The target is a probable nicotinate-nucleotide adenylyltransferase from Brachyspira.

Target sequence: MKIAILGGSFDPPHLGHLILADTIQHELKCDKILFIPSKIPPHKNISGKVSDDDRINMLKLSIEDNDNFILDDYEIKNDCVSYTIKTLEYIYNNYKFEDKPILIIGADLVKDFDKWREPEKISNLSNIVVLNRDDNKNLISDNIEKYNIKTIIAPRIDISSSLIRERIKNNGAFRYFLKDKVYNYIKENNLYL

Starting minibinder: GYEDMDPDELRDETQRKFRRAERRMDRLRDLLARGSLSPAQAARAERLASELGSAYSDLMDLRFWGGMAKFPDIFEEINDELEALEREIQ

Here is the predicted structure of the unmutated complex.
Amino acid sequence: MKIAILGGSFDPPHLGHLILADTIQHELKCDKILFIPSKIPPHKNISGKVSDDDRINMLKLSIEDNDNFILDDYEIKNDCVSYTIKTLEYIYNNYKFEDKPILIIGADLVKDFDKWREPEKISNLSNIVVLNRDDNKNLISDNIEKYNIKTIIAPRIDISSSLIRERIKNNGAFRYFLKDKVYNYIKENNLYL
Amino acid sequence: GYEDMDPDELRDETQRKFRRAERRMDRLRDLLARGSLSPAQAARAERLASELGSAYSDLMDLRFWGGMAKFPDIFEEINDELEALEREIQ
Repeated sequence: MKIAILGGSFDPPHLGHLILADTIQHELKCDKILFIPSKIPPHKNISGKVSDDDRINMLKLSIEDNDNFILDDYEIKNDCVSYTIKTLEYIYNNYKFEDKPILIIGADLVKDFDKWREPEKISNLSNIVVLNRDDNKNLISDNIEKYNIKTIIAPRIDISSSLIRERIKNNGAFRYFLKDKVYNYIKENNLYL
Repeated sequence: GYEDMDPDELRDETQRKFRRAERRMDRLRDLLARGSLSPAQAARAERLASELGSAYSDLMDLRFWGGMAKFPDIFEEINDELEALEREIQ
């Protein structure tokens, strides 16, 4: 089994996340995409803040129609914010796979990857893949060869969770930025107002 | 600057600033519960709570994608506004 890891807050999950996950799965021939939502430390809201349970529910709704997309809520359940190396250690202890897990990183991080905590250990435990949106200027960094980093071209999708949250706060349109059931969940629970 | 900092150290320092803002928000929640805030002060606290949560959510999204160096300043600005609000109340 070949797995890829996609971390994030998913606050809310949106079509950009899903399109990216689908692209990764097909380009890299992954069997599973593992969605790992981050813990957002609780603080008592004066305003209507979205809970960790709300984000888990919305993520479940986002991925329910794809059996290859798996939600793993270990960061939330263990009340932790993981370094990349800790996420990999968790994966090695809890999943069976034949190929090293695929770690997806953004293009902006490649030139500084050697400054991460334990970069050689990360590169030994994972297959590092960079998503490059600029097909004319692929990344040039010694880190690509040094850490055996693969690059793939992915569509540029200018949707973000923060854009969606701002639109909701300002009574703007957001219906088609996310799955229908997620839109309904947000509306029914008055989230992000 | 923050661009030169080890990414793990940058994340830890950013988390520390966030936790400081959370503690200030907890004190403001106490004051709100005791009726110690004017309607204008309560609205300010509400806005800052929303900004704090949104900024942290974005930080957690961006840890694999880059762009983390801006967050210590964002959280420090929120901390400064929370401190100013606390001083105004006393």

Every structure and outcome here is predicted by computation, and none is measured in a laboratory.

Q: The starting design is the first incumbent, the best design so far. Its S57 hydrogen-bonds to target S9 and D11, and its M60 rests against target S38 and V81. What do the helix 2 swaps S57H and M60S do?

A: The variant ranks far lower, with no reliable placement on the target. Histidine may be too bulky for serine's polar niche, while serine probably cannot fill methionine's space. Either could be responsible.

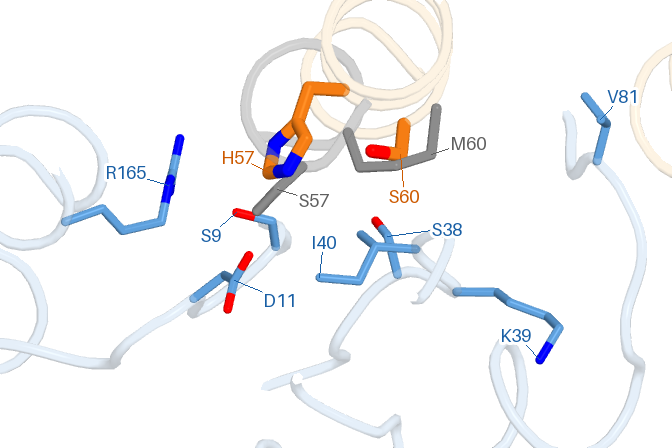
S57H and M60S near target S9, D11, S38 and V81, with old side chains in gray, new ones in orange and target residues in blue. Only one of the repeated predictions is pictured each time, with dashes for its possible hydrogen bonds; the text counts only contacts that most of the models share.

Q: On binder helix 1, D8 touches target Y83 and forms a salt bridge with target R117. How does D8R fare?

A: It ranks lower, and its position on the target is uncertain. Reversing the charge likely turns attraction to R117 into repulsion.

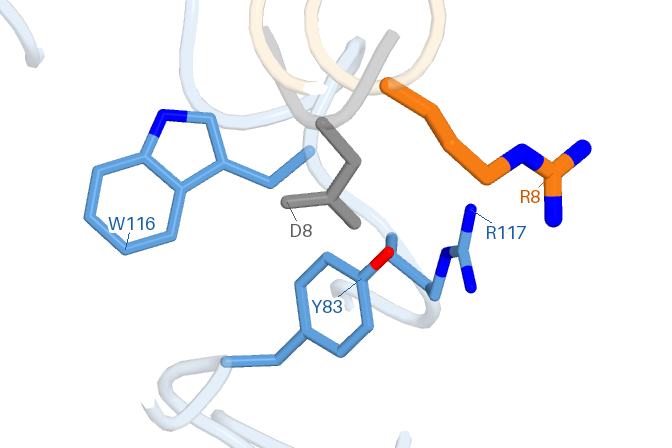
D8R laid onto the incumbent's pose, beside target Y83, W116 and R117.

Q: Binder L32, on helix 1, leans on target I46. Binder S54, on helix 2, hydrogen-bonds to target R165 through both backbone and side chain. What follows from L32I with S54T?

A: The pair ranks far lower, and no dependable complex emerges. Both swaps add a branch next to the backbone, which may strain the helices or disturb the fit against R165.

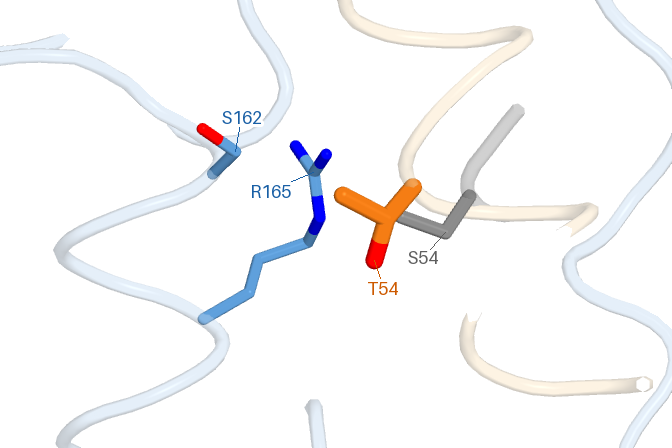
S54T beside target S162 and R165.

Q: On binder helix 2, A45 grazes target I46, and E46 lies against target I46 and S47. What about A45M with E46M?

A: This round ranks lower, without a trustworthy binding arrangement. Two long, nonpolar side chains may fit poorly here, though the contacts do not establish a cause.

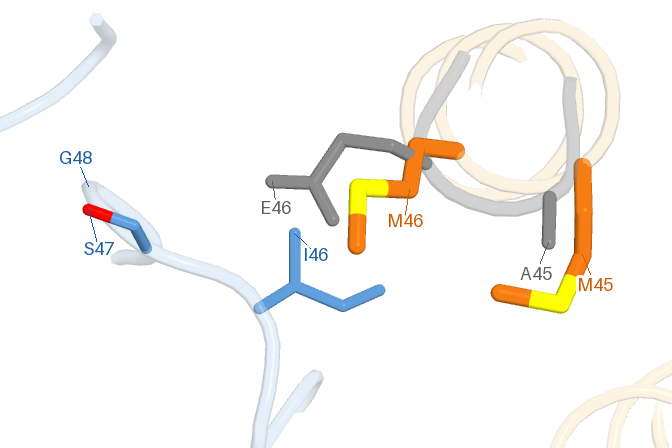
A45M and E46M near target I46, S47 and G48.

Q: Binder R11, on helix 1, lies against target Y83, while D58, on helix 2, makes a salt bridge with target R165. Where do R11V and D58S leave the design?

A: It ranks lower than the incumbent, and its docking is unresolved. Losing the charge pair is a plausible cost, but valine's short reach and poor fit to helices could also matter.

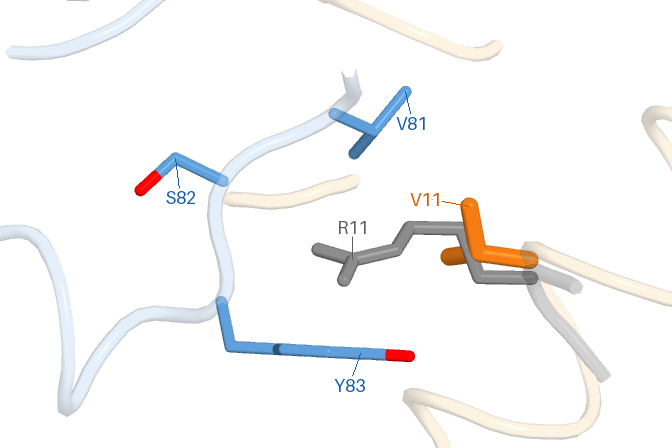
R11V beside target V81, S82 and Y83.

Q: Binder R11 contacts target Y83, and G53, on helix 2, just brushes target H43. How do R11F and G53T fare together?

A: They rank higher, and both pass into the new incumbent. F11 settles against target V81, T53 still only brushes H43, and binder F64 gains contact with target G8. An aromatic ring plausibly suits the nonpolar valine, but neither swap is tested alone.

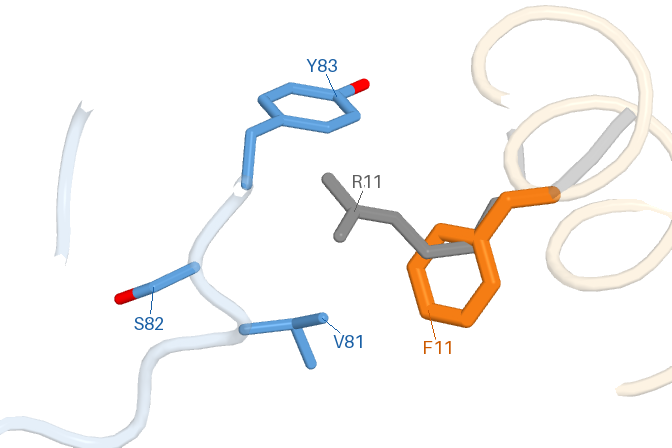
R11F beside target V81, S82 and Y83.

Q: Binder L32 meets target I46, and binder D58 pairs with target R165. What happens with L32I and D58Q?

A: The result ranks lower. I32 has no consistent target contact, Q58 only skims target S162 and R165, and binder R63 loses its hydrogen bond to the backbone of target S82. Both neutral replacements for D58 accompany a drop, suggesting its charge matters, but L32I also appears in two losing rounds.

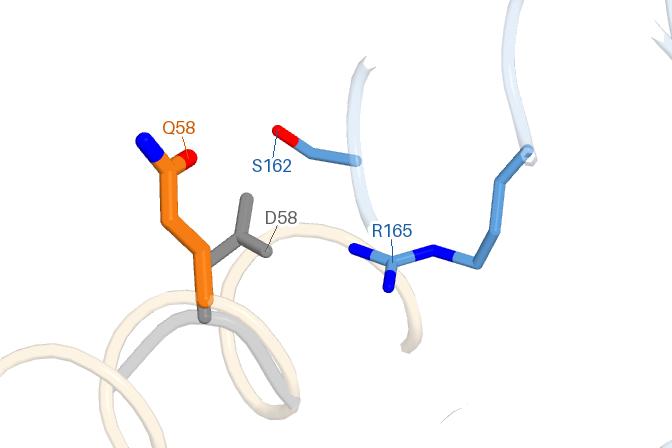
D58Q beside target S162 and R165.

Q: In the incumbent, M60 sits against target S38. What does M60T do alone?

A: It ranks lower. T60 still meets S38, but binder F64 loses contact with target G8. The long, flexible methionine may seat this stretch of helix better than a short, branched residue.

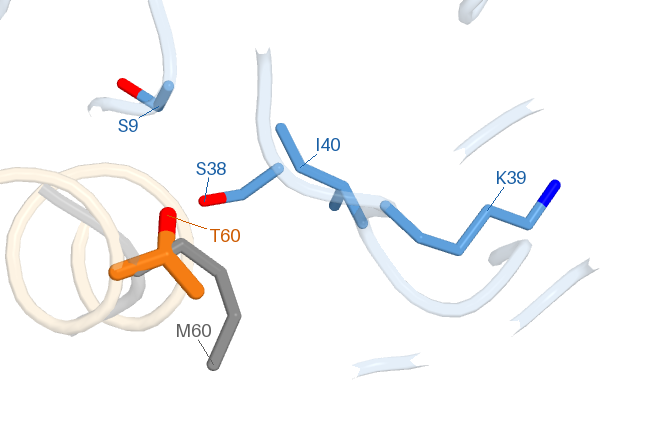
M60T among target S9, S38, K39 and I40.

Q: On binder helix 2, Y56 covers target I40 and P41, and M60 touches target S38. How does Y56E with M60F compare?

A: It ranks far lower, with no credible placement. Glutamate probably makes a poor partner for the nonpolar patch under tyrosine's ring, and rigid phenylalanine may not fit where methionine can bend.

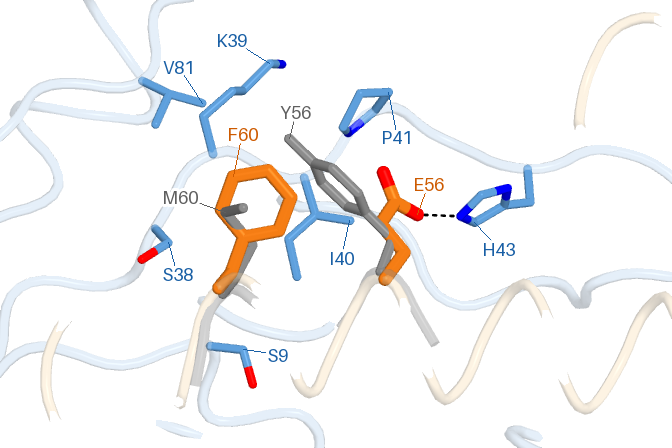
Y56E and M60F near target S38, I40 and P41.

Q: Farther along binder helix 2, D61 hydrogen-bonds to target S9, and W65 nestles among target L6, L20, I104, I105, G106 and L131. What comes of D61H and W65T?

A: Together they rank far lower, leaving the bound arrangement uncertain. Threonine likely leaves the hydrophobic pocket underfilled, while histidine may break the bonds to S9.

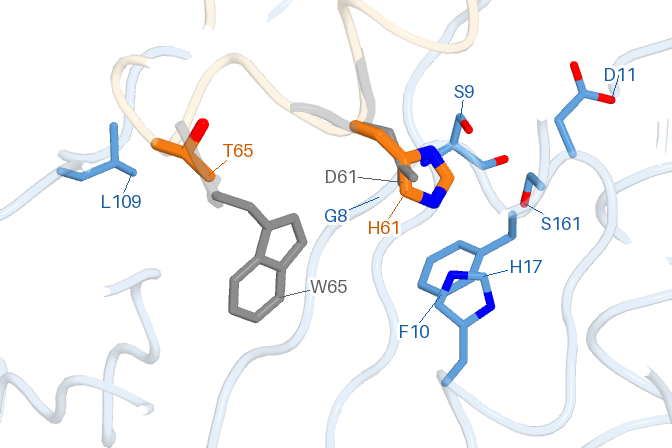
D61H and W65T laid onto the incumbent's pose, near target G8, S9, D11 and L109.

Q: Binder F64, on helix 2, lies over target G7 and G8, and its backbone hydrogen-bonds to that of target G106. Where does F64Q rank?

A: Higher, so it becomes the incumbent. Q64 keeps the G106 bond and adds hydrogen bonds to the backbone of target I5, G7 and I104. Its amide probably satisfies polar groups that a phenyl ring cannot. Elsewhere, binder E22 gains contact with target P41, although binder D8 loses its salt bridge to target R117 and binder D61 fits less closely against target S9.

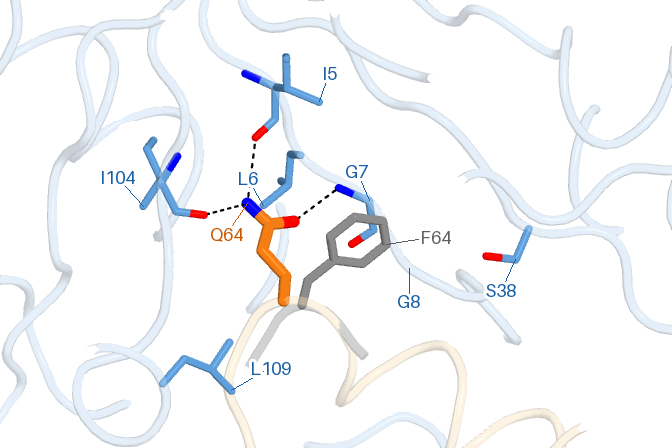
F64Q among target I5, G7, G8 and I104.

Q: Binder F11 touches target V81, and binder W65 occupies the pocket around target L6, L20 and I104. What is the effect of F11M with W65S?

A: The design ranks lower. M11 contacts target Y83, while S65 merely grazes target G106, D108 and L109. Binder S57 and R63 gain hydrogen bonds to target R165 and S38 respectively, and binder P7 loses contact with target D112. Emptying the pocket seems the likeliest cost, though it is not isolated.

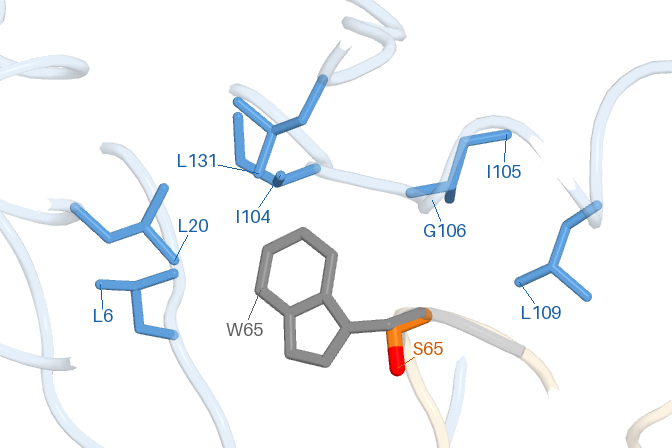
W65S among target L6, L20, I104, I105 and L131.

Q: Binder E22, on helix 1, rests on target P41, and binder S54 hydrogen-bonds to target R165. How do E22L and S54Q fare?

A: This variant ranks far lower and cannot be placed with confidence. Both rounds that enlarge S54 fall steeply, hinting that a small hydroxyl suits R165, but each includes another swap.

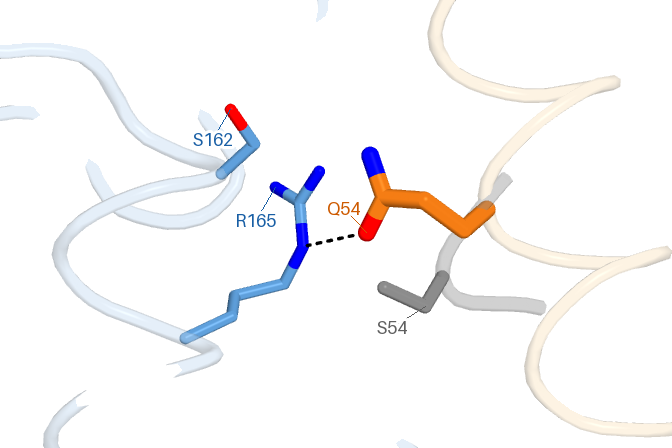
S54Q beside target S162 and R165.

Q: D6, in a binder loop, contacts target K115, while L62, on helix 2, has no regular target partner. What do D6P and L62A bring?

A: The pair ranks higher and is carried forward. P6 lightly touches K115, and A62 brushes target L109. Binder Q64 nestles against target G7 but loses its bond to target I5, and binder S57 loses its backbone bond to target S9. These contacts do not readily explain the gain. Proline may stiffen the loop, or alanine may relieve crowding.

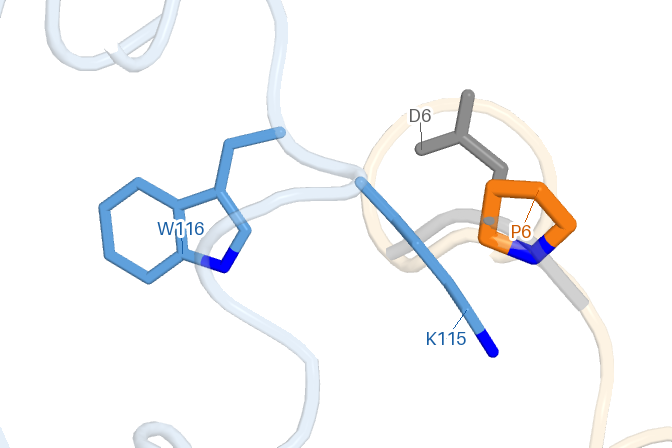
D6P beside target K115 and W116.

Q: Binder E46 now only grazes target I46, as binder T53 does target I40 and H43. What about E46H with T53Q?

A: The ranking is about the same, so the incumbent stays. H46 sits against I46, and Q53 hydrogen-bonds to the backbone of target V50. These additions may only repay the cost of displacing water and ordering the side chains.

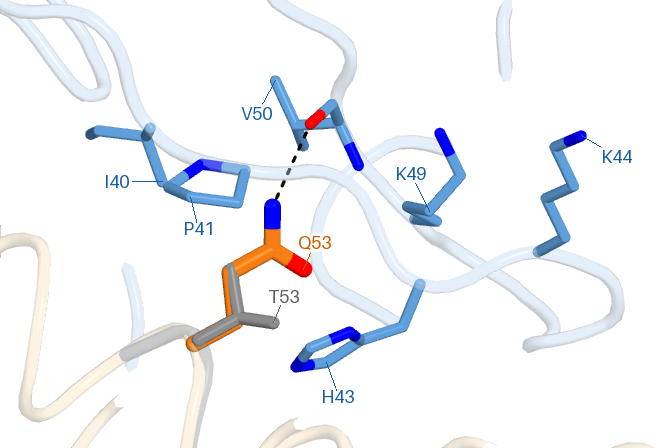
T53Q near target I40, H43 and V50.

Q: Binder R29, on helix 1, hydrogen-bonds to target H43. How does R29Y compare?

A: It ranks roughly level and is not kept. Y29 lies against target N45 and I46, and binder D26 gains contact with target K44. The new packing may simply offset the lost hydrogen bond.

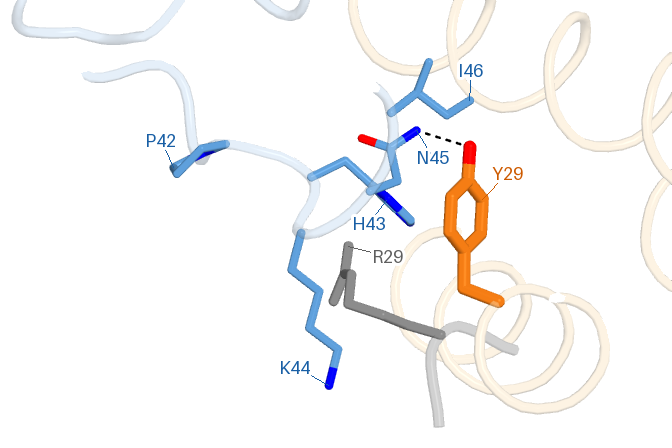
R29Y near target H43, K44, N45 and I46.

Q: Binder E46 makes glancing contact with target I46, and binder T53 with target I40 and H43. What follows from E46R and T53I?

A: The rank is essentially unchanged, and the incumbent remains. R46 still only skims I46, while I53 fits more closely against H43. Tolerance of a charge reversal suggests that binder position 46 contributes little.

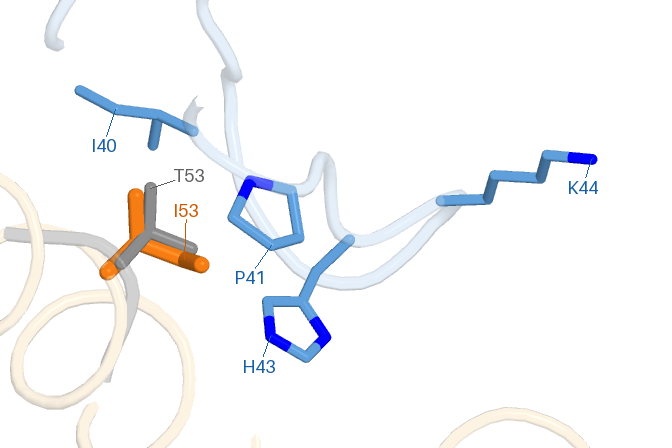
T53I near target I40, P41, H43 and K44.

The best design overall carries D6P, R11F, G53T, L62A and F64Q, and ranks far higher than the start, with a confidently predicted interface.

Final sequence: GYEDMPPDELFDETQRKFRRAERRMDRLRDLLARGSLSPAQAARAERLASELTSAYSDLMDARQWGGMAKFPDIFEEINDELEALEREIQ

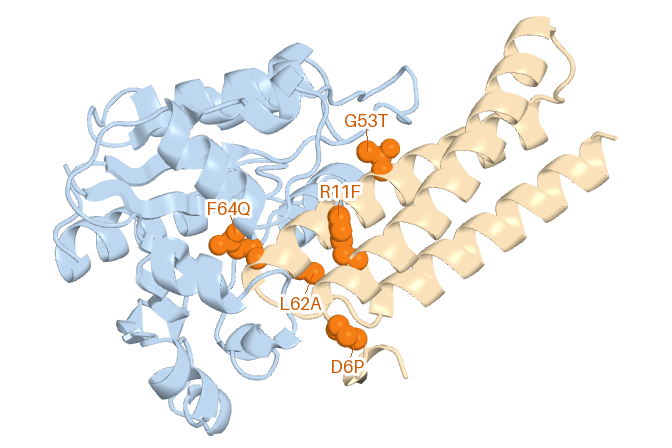
The final complex, with the target in pale blue, the binder in pale orange and side chains that differ from the start as orange spheres.

The predictions favor an interface carried mainly by binder helix 2. Single swaps support glutamine over phenylalanine at 64, bonding to the backbone of target G7 and I104, and methionine over threonine at 60, against target S38. Paired swaps suggest keeping a large aromatic at 65 for the hydrophobic pocket and another at 56 for target I40 and P41. They also point to small hydroxyls at 54 and 57 and carboxylates at 58 and 61, serving target R165, S9 and D11.

On binder helix 1, the predictions favor aspartate at 8, near target R117, and phenylalanine at 11, against target V81, though F11 shares its credit with T53. Binder P6 and A62 are likewise supported only together, while positions 29, 46 and 53 appear tolerant. For predicted binding, the changes to avoid are placing positive charge beside target R117, enlarging the hydrogen-bonding serines, neutralizing binder D58, and shrinking the side chains that cover the target's nonpolar surfaces.